The starting design was a 91-residue minibinder directed at a SET domain-containing protein from an Acidobacteriota bacterium. All structures and binding changes described here came from computation, and none was observed experimentally.

Target sequence: MRRFQTRAGPGRGRSDPGSDPGSDPGSDPGSDPGSRAAQSGARLMSKRMTRRGGLPGIVRRRSPVHGFGVFAVERIRKNARIIDYAGELVRNDDCEAREARYLADGCVWVFRVNRSWSRDAAVGGNIARFINHSCTPNCWFEVVDKTIWIRARRDIRRGEELTYDYSIIGERTIPCRCRPGCPNKI

Starting binder sequence: MKYEVYNLLKTNDGDYVAALKTNSLDPNLLELVVLDPKGDIESFLITKEDFEKKKEEAKKEDPSEISEEKFSEEEKEEIIAKIIKLLNEPQ

Modelled complex:
Amino acid sequence: MRRFQTRAGPGRGRSDPGSDPGSDPGSDPGSDPGSRAAQSGARLMSKRMTRRGGLPGIVRRRSPVHGFGVFAVERIRKNARIIDYAGELVRNDDCEAREARYLADGCVWVFRVNRSWSRDAAVGGNIARFINHSCTPNCWFEVVDKTIWIRARRDIRRGEELTYDYSIIGERTIPCRCRPGCPNKI
Amino acid sequence: MKYEVYNLLKTNDGDYVAALKTNSLDPNLLELVVLDPKGDIESFLITKEDFEKKKEEAKKEDPSEISEEKFSEEEKEEIIAKIIKLLNEPQ
């Protein structure tokens, strides 16, 4: 079990896509509308998503309801490693100014690794930096050495948004907006 | 935010496709960013191997479908800067 937390500042001011009080026990999405990518059938990968070797497929896209999120493009089994949270390895003592700047822009991109180090996804980050918070998450994270792994907490259906709980930080000063009226702080 | 560019392509439909390197533990992972002509952006993960395979498949189906050699350096810089700006916008 990990106790490291994403360092938090004031709230980011966006709502979670969909107010979902607990999306866990849903059935698998039996039907898939299919890949509609091929209007002409010749487009490069702009309209297709592919499973990559060994790791589940995910995509970042704009939600029809609100902001950007990261979504599963295939079923992801419980406990699967999805992706590491990439970013420049920086000392915690050197993070204050950059974290304040990111938070003023509504972003939480510095992810604590341990007492001495964090990963700053603004530099060399990957898609994991866009995974949103939920109080009822379908993901969690594990730190191994200085690698932060995002992992499925339960089976995740195709099309479901990936989330993990930001609120395990000790201060809990940012209002949670995972759903309208959420009383929690992260 | 700094990105290291692995490849930049333009499709016949006017999309820009930027494959960006990451500091991910797996050095073969790329973040593939698609910017359409309307300015909408989408990104997903792909391995270098899968990216090259899909690029070759697209070229076999239509040799004019993608172009990576038609960019001036100025155009490349402008497109990458636009992509980085869009990726960094608050959610």

The binder laid its fourth strand along a target strand, its Ser43 pairing backbone to backbone with the target's Arg60. Nearby, binder Leu45 packed against the target's Arg52, Ile58, Ile83 and Ile127, while binder Tyr3 and Glu31 held the target's Arg129 by a hydrogen bond and a salt bridge. A binder loop placed Leu25 on the target's Thr147 and Trp149, and the binder's first helix rested Phe51 and Lys54 on the target's Met45.

Upon substitution of glutamate 31 to aspartate and proline 90 to leucine, the complex was predicted to form less readily than with the starting design. Binder Glu31, in the third strand, had touched the target's Ile127 and paired with Arg129, whereas Pro90, near the chain end, had no stable partner. Aspartate keeps the charge but has less reach, which may have strained the salt bridge. The variant could not be placed reliably, however, and neither substitution was tested alone.

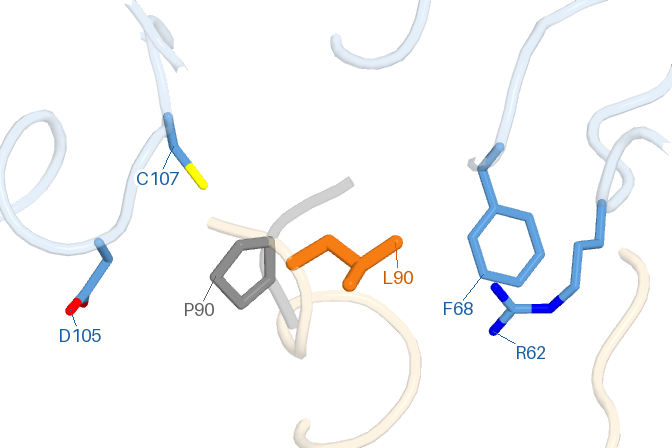
Proline 90 to leucine, overlaid on the earlier pose near the target's Arg62 and Phe68, with the old side chain gray, the new one orange and target residues blue. Each close-up shows one of several predicted models, with close polar atoms joined by dashes; the text counts only contacts that most of the models share.

After glutamate 31 to glutamine and isoleucine 41 to valine, the binder's predicted affinity roughly matched that of the starting design, which was kept. Gln31 gave up the salt bridge but packed on the target's Asn126 and hydrogen bonded to the backbone of Ile127. In the fourth strand, Val41 still met the target's Phe68. A neutral side chain of glutamate's length could apparently find compensating contacts.

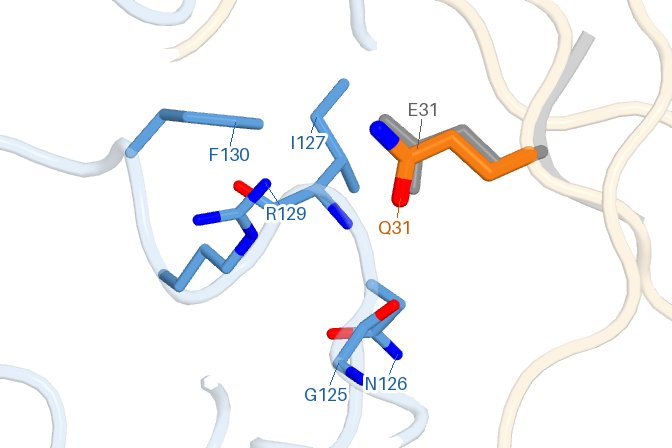
Glutamate 31 to glutamine, beside the target's Asn126, Ile127 and Arg129.

The model estimated that glutamate 42 to serine with leucine 87 to isoleucine diminished binding. Binder Glu42, in the fourth strand, had lain against the target's Val59 and Arg61, and Leu87, in the second helix, had grazed the target's Arg60, Arg129 and Phe130. Serine removes reach and charge beside a basic surface, and isoleucine suits helices less well than leucine. Either could have mattered, but no dependable pose emerged to tell.

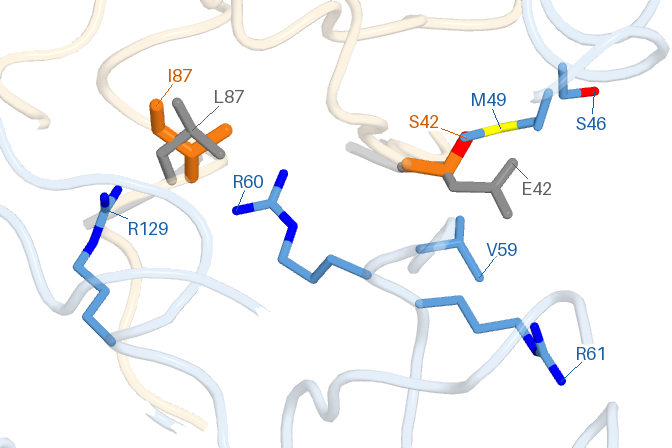
Glutamate 42 to serine and leucine 87 to isoleucine, with the target's Val59, Arg60, Arg61 and Arg129.

The lysine 54 to arginine variant was expected to bind more strongly than the starting design, and it became the best design so far. Lysine had simply rested on the target's Met45. Arginine packed on the target's Leu44 and hydrogen bonded to the backbone of Arg43, Leu44 and Ser46. Its guanidinium group can donate to several carbonyls at once, which probably suited the end of this target helix. The pose shifted, moving binder Phe51 off the target's Met45 and bonding binder Ser24 to the target's Asn126.

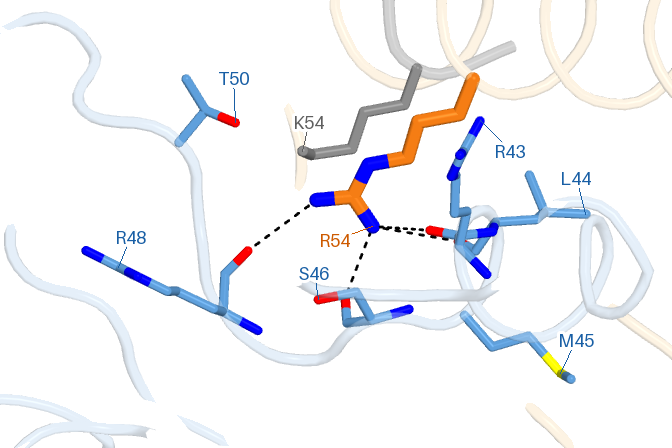
Lysine 54 to arginine, next to the target's Arg43, Leu44, Met45 and Ser46.

With aspartate 15 to glutamate and glutamate 89 to methionine, the modelled complex formed less readily than with the best design so far. Binder Asp15, in the second strand, had packed on the target's Met45, but the longer glutamate only brushed Gly41. Met89, at a previously unengaged position, scarcely reached the target's Arg60. Hydrogen bonds from binder Ser24, Glu31 and Ser43 were also lost, so the pair seems to have loosened the interface while adding little.

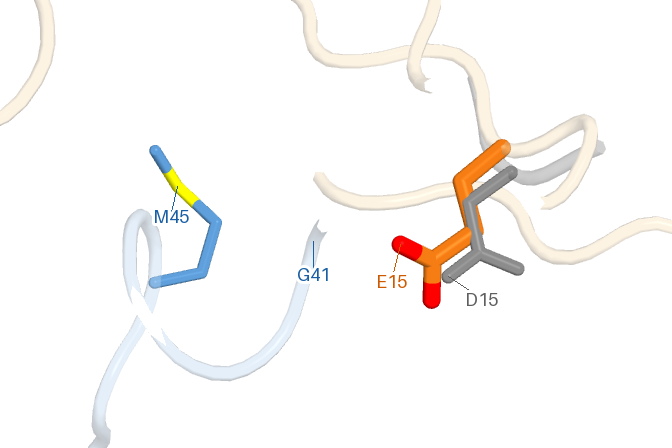
Aspartate 15 to glutamate, near the target's Gly41 and Met45.

After aspartate 62 to phenylalanine, the binder showed a large loss in predicted affinity. The aspartate, in a loop, had hardly met the target's Ser40, whereas the ring packed along Gln39, Ser40 and Gly41. Farther away, binder Tyr3, Asn23 and Ser24 lost contacts with the target's Arg129, Gly87 and Asn126. The ring's small or polar neighbors offer it little hydrophobic burial, and the local gain may have come at the expense of the distant contacts.

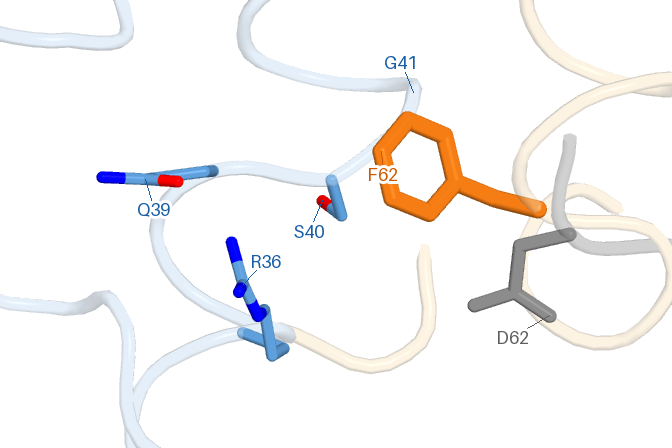
Aspartate 62 to phenylalanine, with the old binder overlaid on the new pose, by the target's Gln39, Ser40 and Gly41.

By the model's estimate, leucine 9 to phenylalanine weakened binding. This first-strand position went from skimming the target's Leu44 to packing on it, but the binder shifted, and its Tyr3, Thr22 and Asn23 lost their packing on the target's Arg129, Asn126 and Gly87. The chemistry matched, yet the extra bulk may have levered the binder out of place.

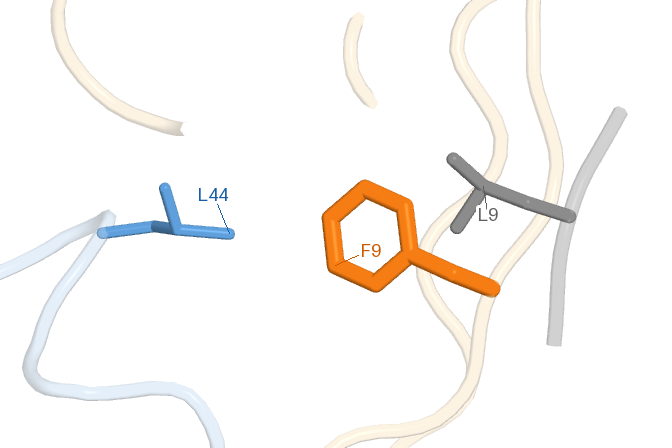
Leucine 9 to phenylalanine, facing the target's Leu44.

The variant carrying alanine 58 to serine and leucine 87 to alanine was predicted to bind more weakly than the best design so far. In the first helix, Ala58 had packed on the target's Ser40, while serine made only glancing contact with Leu44. Shortening binder Leu87 gave up its packing on the target's Phe130, and a salt bridge from binder Glu42 to the target's Lys47 also vanished. Reduced nonpolar contact at both sites is a plausible cause.

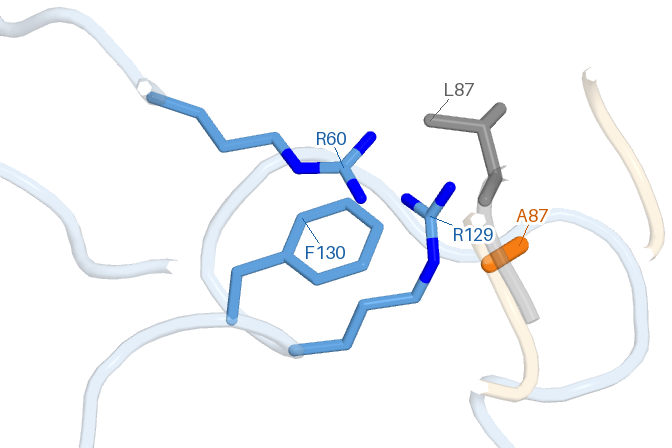
Leucine 87 to alanine, near the target's Arg60, Arg129 and Phe130.

Upon substitution of glutamate 65 to alanine, the complex was computed to form less readily. The glutamate had packed from its loop onto the target's Gly41, whereas alanine stayed at the fringe of Gln39, Gly41 and Leu44. Binder Arg54 also lost its bond to the backbone of the target's Leu44. A methyl group was probably too little to support this edge.

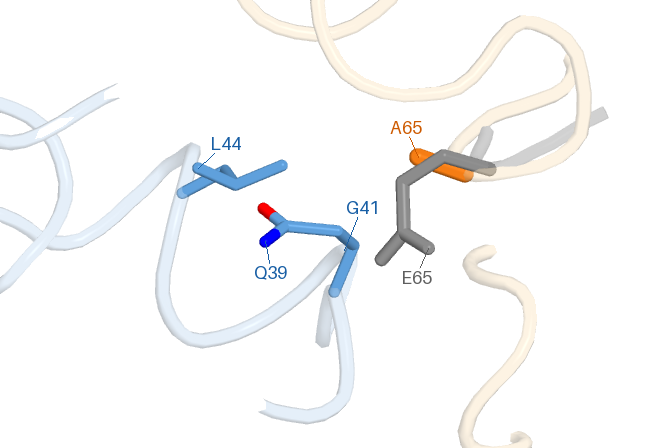
Glutamate 65 to alanine, with the old binder overlaid on the new pose, near the target's Gln39, Gly41 and Leu44.

After leucine 25 to tryptophan and valine 34 to isoleucine, the binder gained predicted affinity, and both substitutions joined Arg54 in the best design so far. Trp25 kept the backbone hydrogen bond to the target's Asp84 and the contact with Trp149, and now packed on Asp84 in place of Thr147. In the third strand, position 34 moved from the target's Met45 to Ser46. As the pose shifted, binder Ser24 switched its hydrogen bond from the target's Asn126 to Asp84. A broad indole plausibly suits a patch with an aromatic partner, though the credit belongs to the pair.

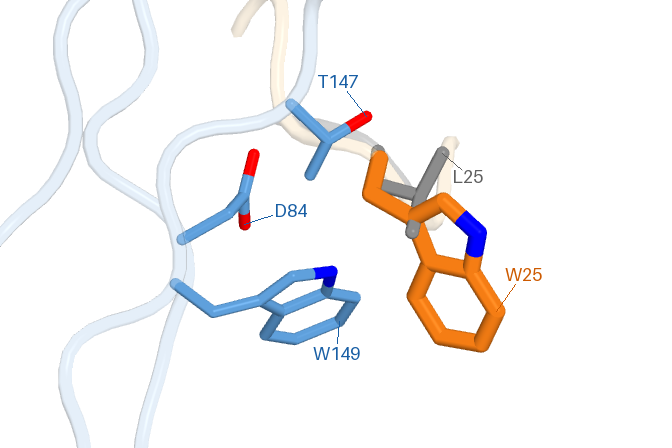
Leucine 25 to tryptophan, with the target's Asp84, Thr147 and Trp149.

The model estimated that aspartate 15 to glutamate with leucine 32 to phenylalanine greatly diminished binding. Position 15 exchanged a faint contact with the target's Ala42 for one with Ser46. In the third strand, Phe32 packed on the target's Met45, which leucine had only grazed. The binder moved, and its Tyr3, Ile41 and Glu42 lost their packing on the target's Arg129, Phe68 and Arg61. As at position 9, a new ring may have disturbed the wider fit.

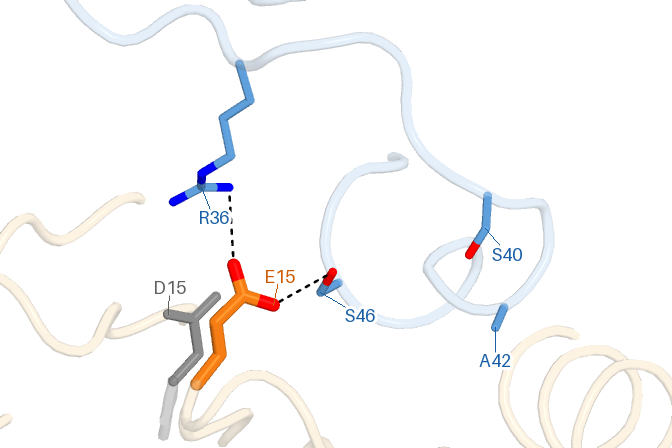
Aspartate 15 to glutamate, near the target's Ala42 and Ser46.

The variant with leucine 32 to tyrosine and glutamate 42 to aspartate was expected to bind more weakly than the best design so far. Tyr32 hydrogen bonded to the backbone of the target's Leu44. Binder Glu42 had paired with the target's Arg48 and packed on Arg61, whereas aspartate paired with Lys47. The pose shifted, and binder Tyr3 again slid from the target's Arg129 toward Gly124 and Gly125. The new polar bonds apparently did not repay that rearrangement.

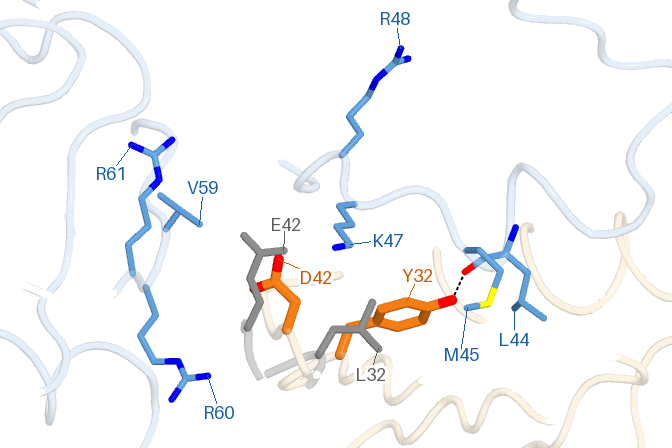
Glutamate 42 to aspartate and leucine 32 to tyrosine, among the target's Leu44, Lys47, Arg48 and Arg61.

With glutamate 65 to tyrosine, the predicted complex formed far less readily. Glutamate had packed on the target's Gly41 and, in this background, bonded to its backbone. Tyrosine made only marginal contact with Gly41 and Ala42, and binder Tyr3, Thr11 and Glu31 lost packing on the target's Arg129, Ala42 and Ile127. Since alanine had also fared poorly, the site may prefer a medium-sized polar residue.

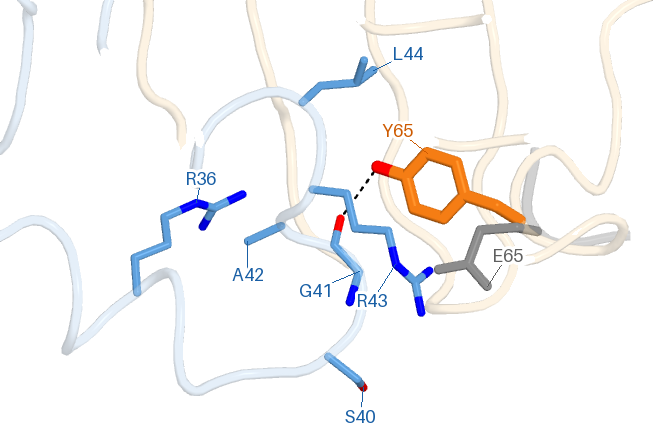
Glutamate 65 to tyrosine, beside the target's Gly41 and Ala42.

After serine 24 to methionine and leucine 32 to threonine, the binder's computed affinity fell. Methionine packed on the target's Asn126 but could not replace serine's hydrogen bond to Asp84. Thr32 lost even the light contact with the target's Met45, and binder Phe44 and Leu45 came away from the target's Lys47 and Ile58. Removing a hydroxyl partner from a carboxylate could explain part of the decline.

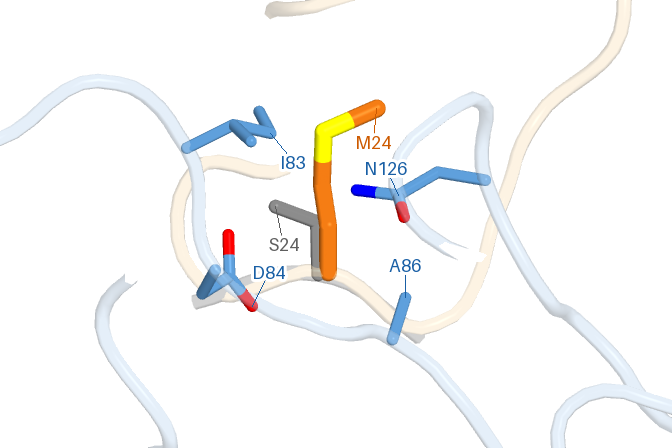
Serine 24 to methionine, near the target's Asp84 and Asn126.

In the model, isoleucine 41 to leucine with leucine 87 to methionine left binding essentially unchanged, and neither was carried forward. Leu41 touched the target's Phe68 more lightly than isoleucine had. Met87 stopped packing on the target's Arg60 but kept the backbone hydrogen bond to it and the contact with Phe130. Similarly sized hydrophobic residues seemed acceptable here.

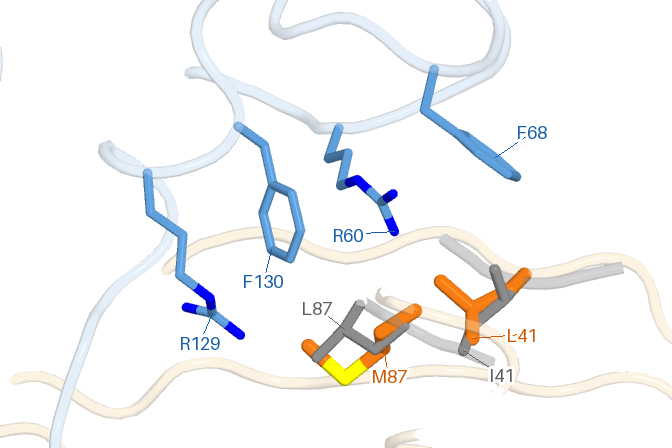
Leucine 87 to methionine and isoleucine 41 to leucine, with the target's Arg60, Phe68 and Phe130.

The variant with phenylalanine 44 to tyrosine and glutamate 65 to asparagine was predicted to bind more strongly than the best design so far, and replaced it. In the fourth strand, Tyr44 stayed on the target's Ser46, Met49 and Val59 but left Lys47 and Arg48. Asn65 packed on the target's Leu44 instead of Gly41, whose backbone now bonded to binder Asn12. Binder Arg54 gained a bond to the backbone of the target's Arg48. Asparagine fits the suggested preference for a medium-sized polar residue, but tyrosine's own contacts do not explain the gain, and the two effects cannot be separated.

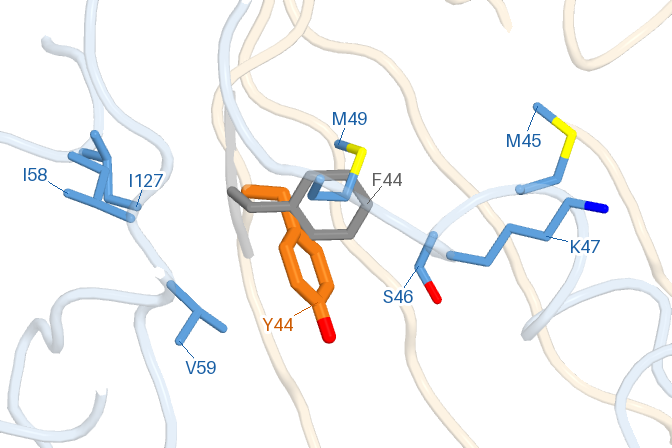
Phenylalanine 44 to tyrosine, against the target's Ser46, Met49 and Val59.

This design, carrying Trp25, Ile34, Tyr44, Arg54 and Asn65, was the best overall. Its interface was modelled with confidence, and its predicted binding was far better than the starting design's.

Final binder sequence: MKYEVYNLLKTNDGDYVAALKTNSWDPNLLELVILDPKGDIESYLITKEDFEKRKEEAKKEDPSNISEEKFSEEEKEEIIAKIIKLLNEPQ

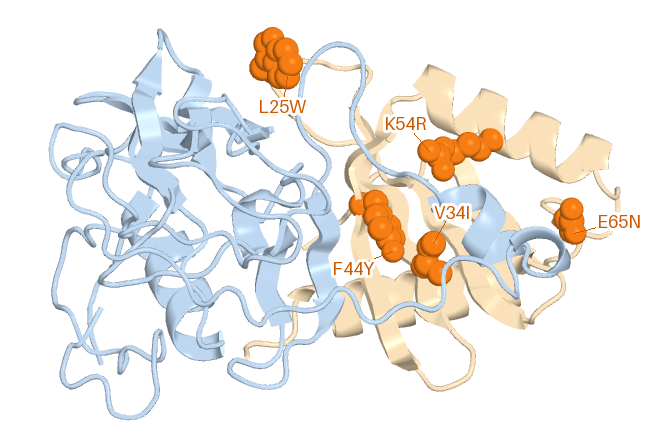
The whole final complex, with the target pale blue, the binder pale orange and the side chains that differ from the start as orange spheres.

For this target, the predictions favor a binder strand paired through Ser43 with the target's Arg60, flanked by a long acidic residue at 42, an aromatic at 44 and aliphatic residues at 41 and 45. They favor arginine at binder position 54, the only gain isolated to one substitution, for bonding to the backbone around the target's Met45. The best designs also kept Tyr3 and Glu31 on the target's Arg129, although glutamine at 31 appeared tolerable. Among the paired substitutions, the predictions favor a small hydrogen-bond donor at 24 and tryptophan at 25 for the target's Asp84 and Trp149, leucine or methionine at 87 for the target's Phe130, and a medium-sized polar residue at 65.

They disfavor new aromatic rings at binder positions 9, 32, 62 and 65, near the target's stretch from Gln39 to Met45, each of which coincided with Tyr3 losing its packing on the target's Arg129. Designs that lengthened Asp15, shortened Glu42 or replaced Leu32 also fared worse, though always with a second substitution present. Above all, the predictions favor new contacts that leave the far side of the interface seated.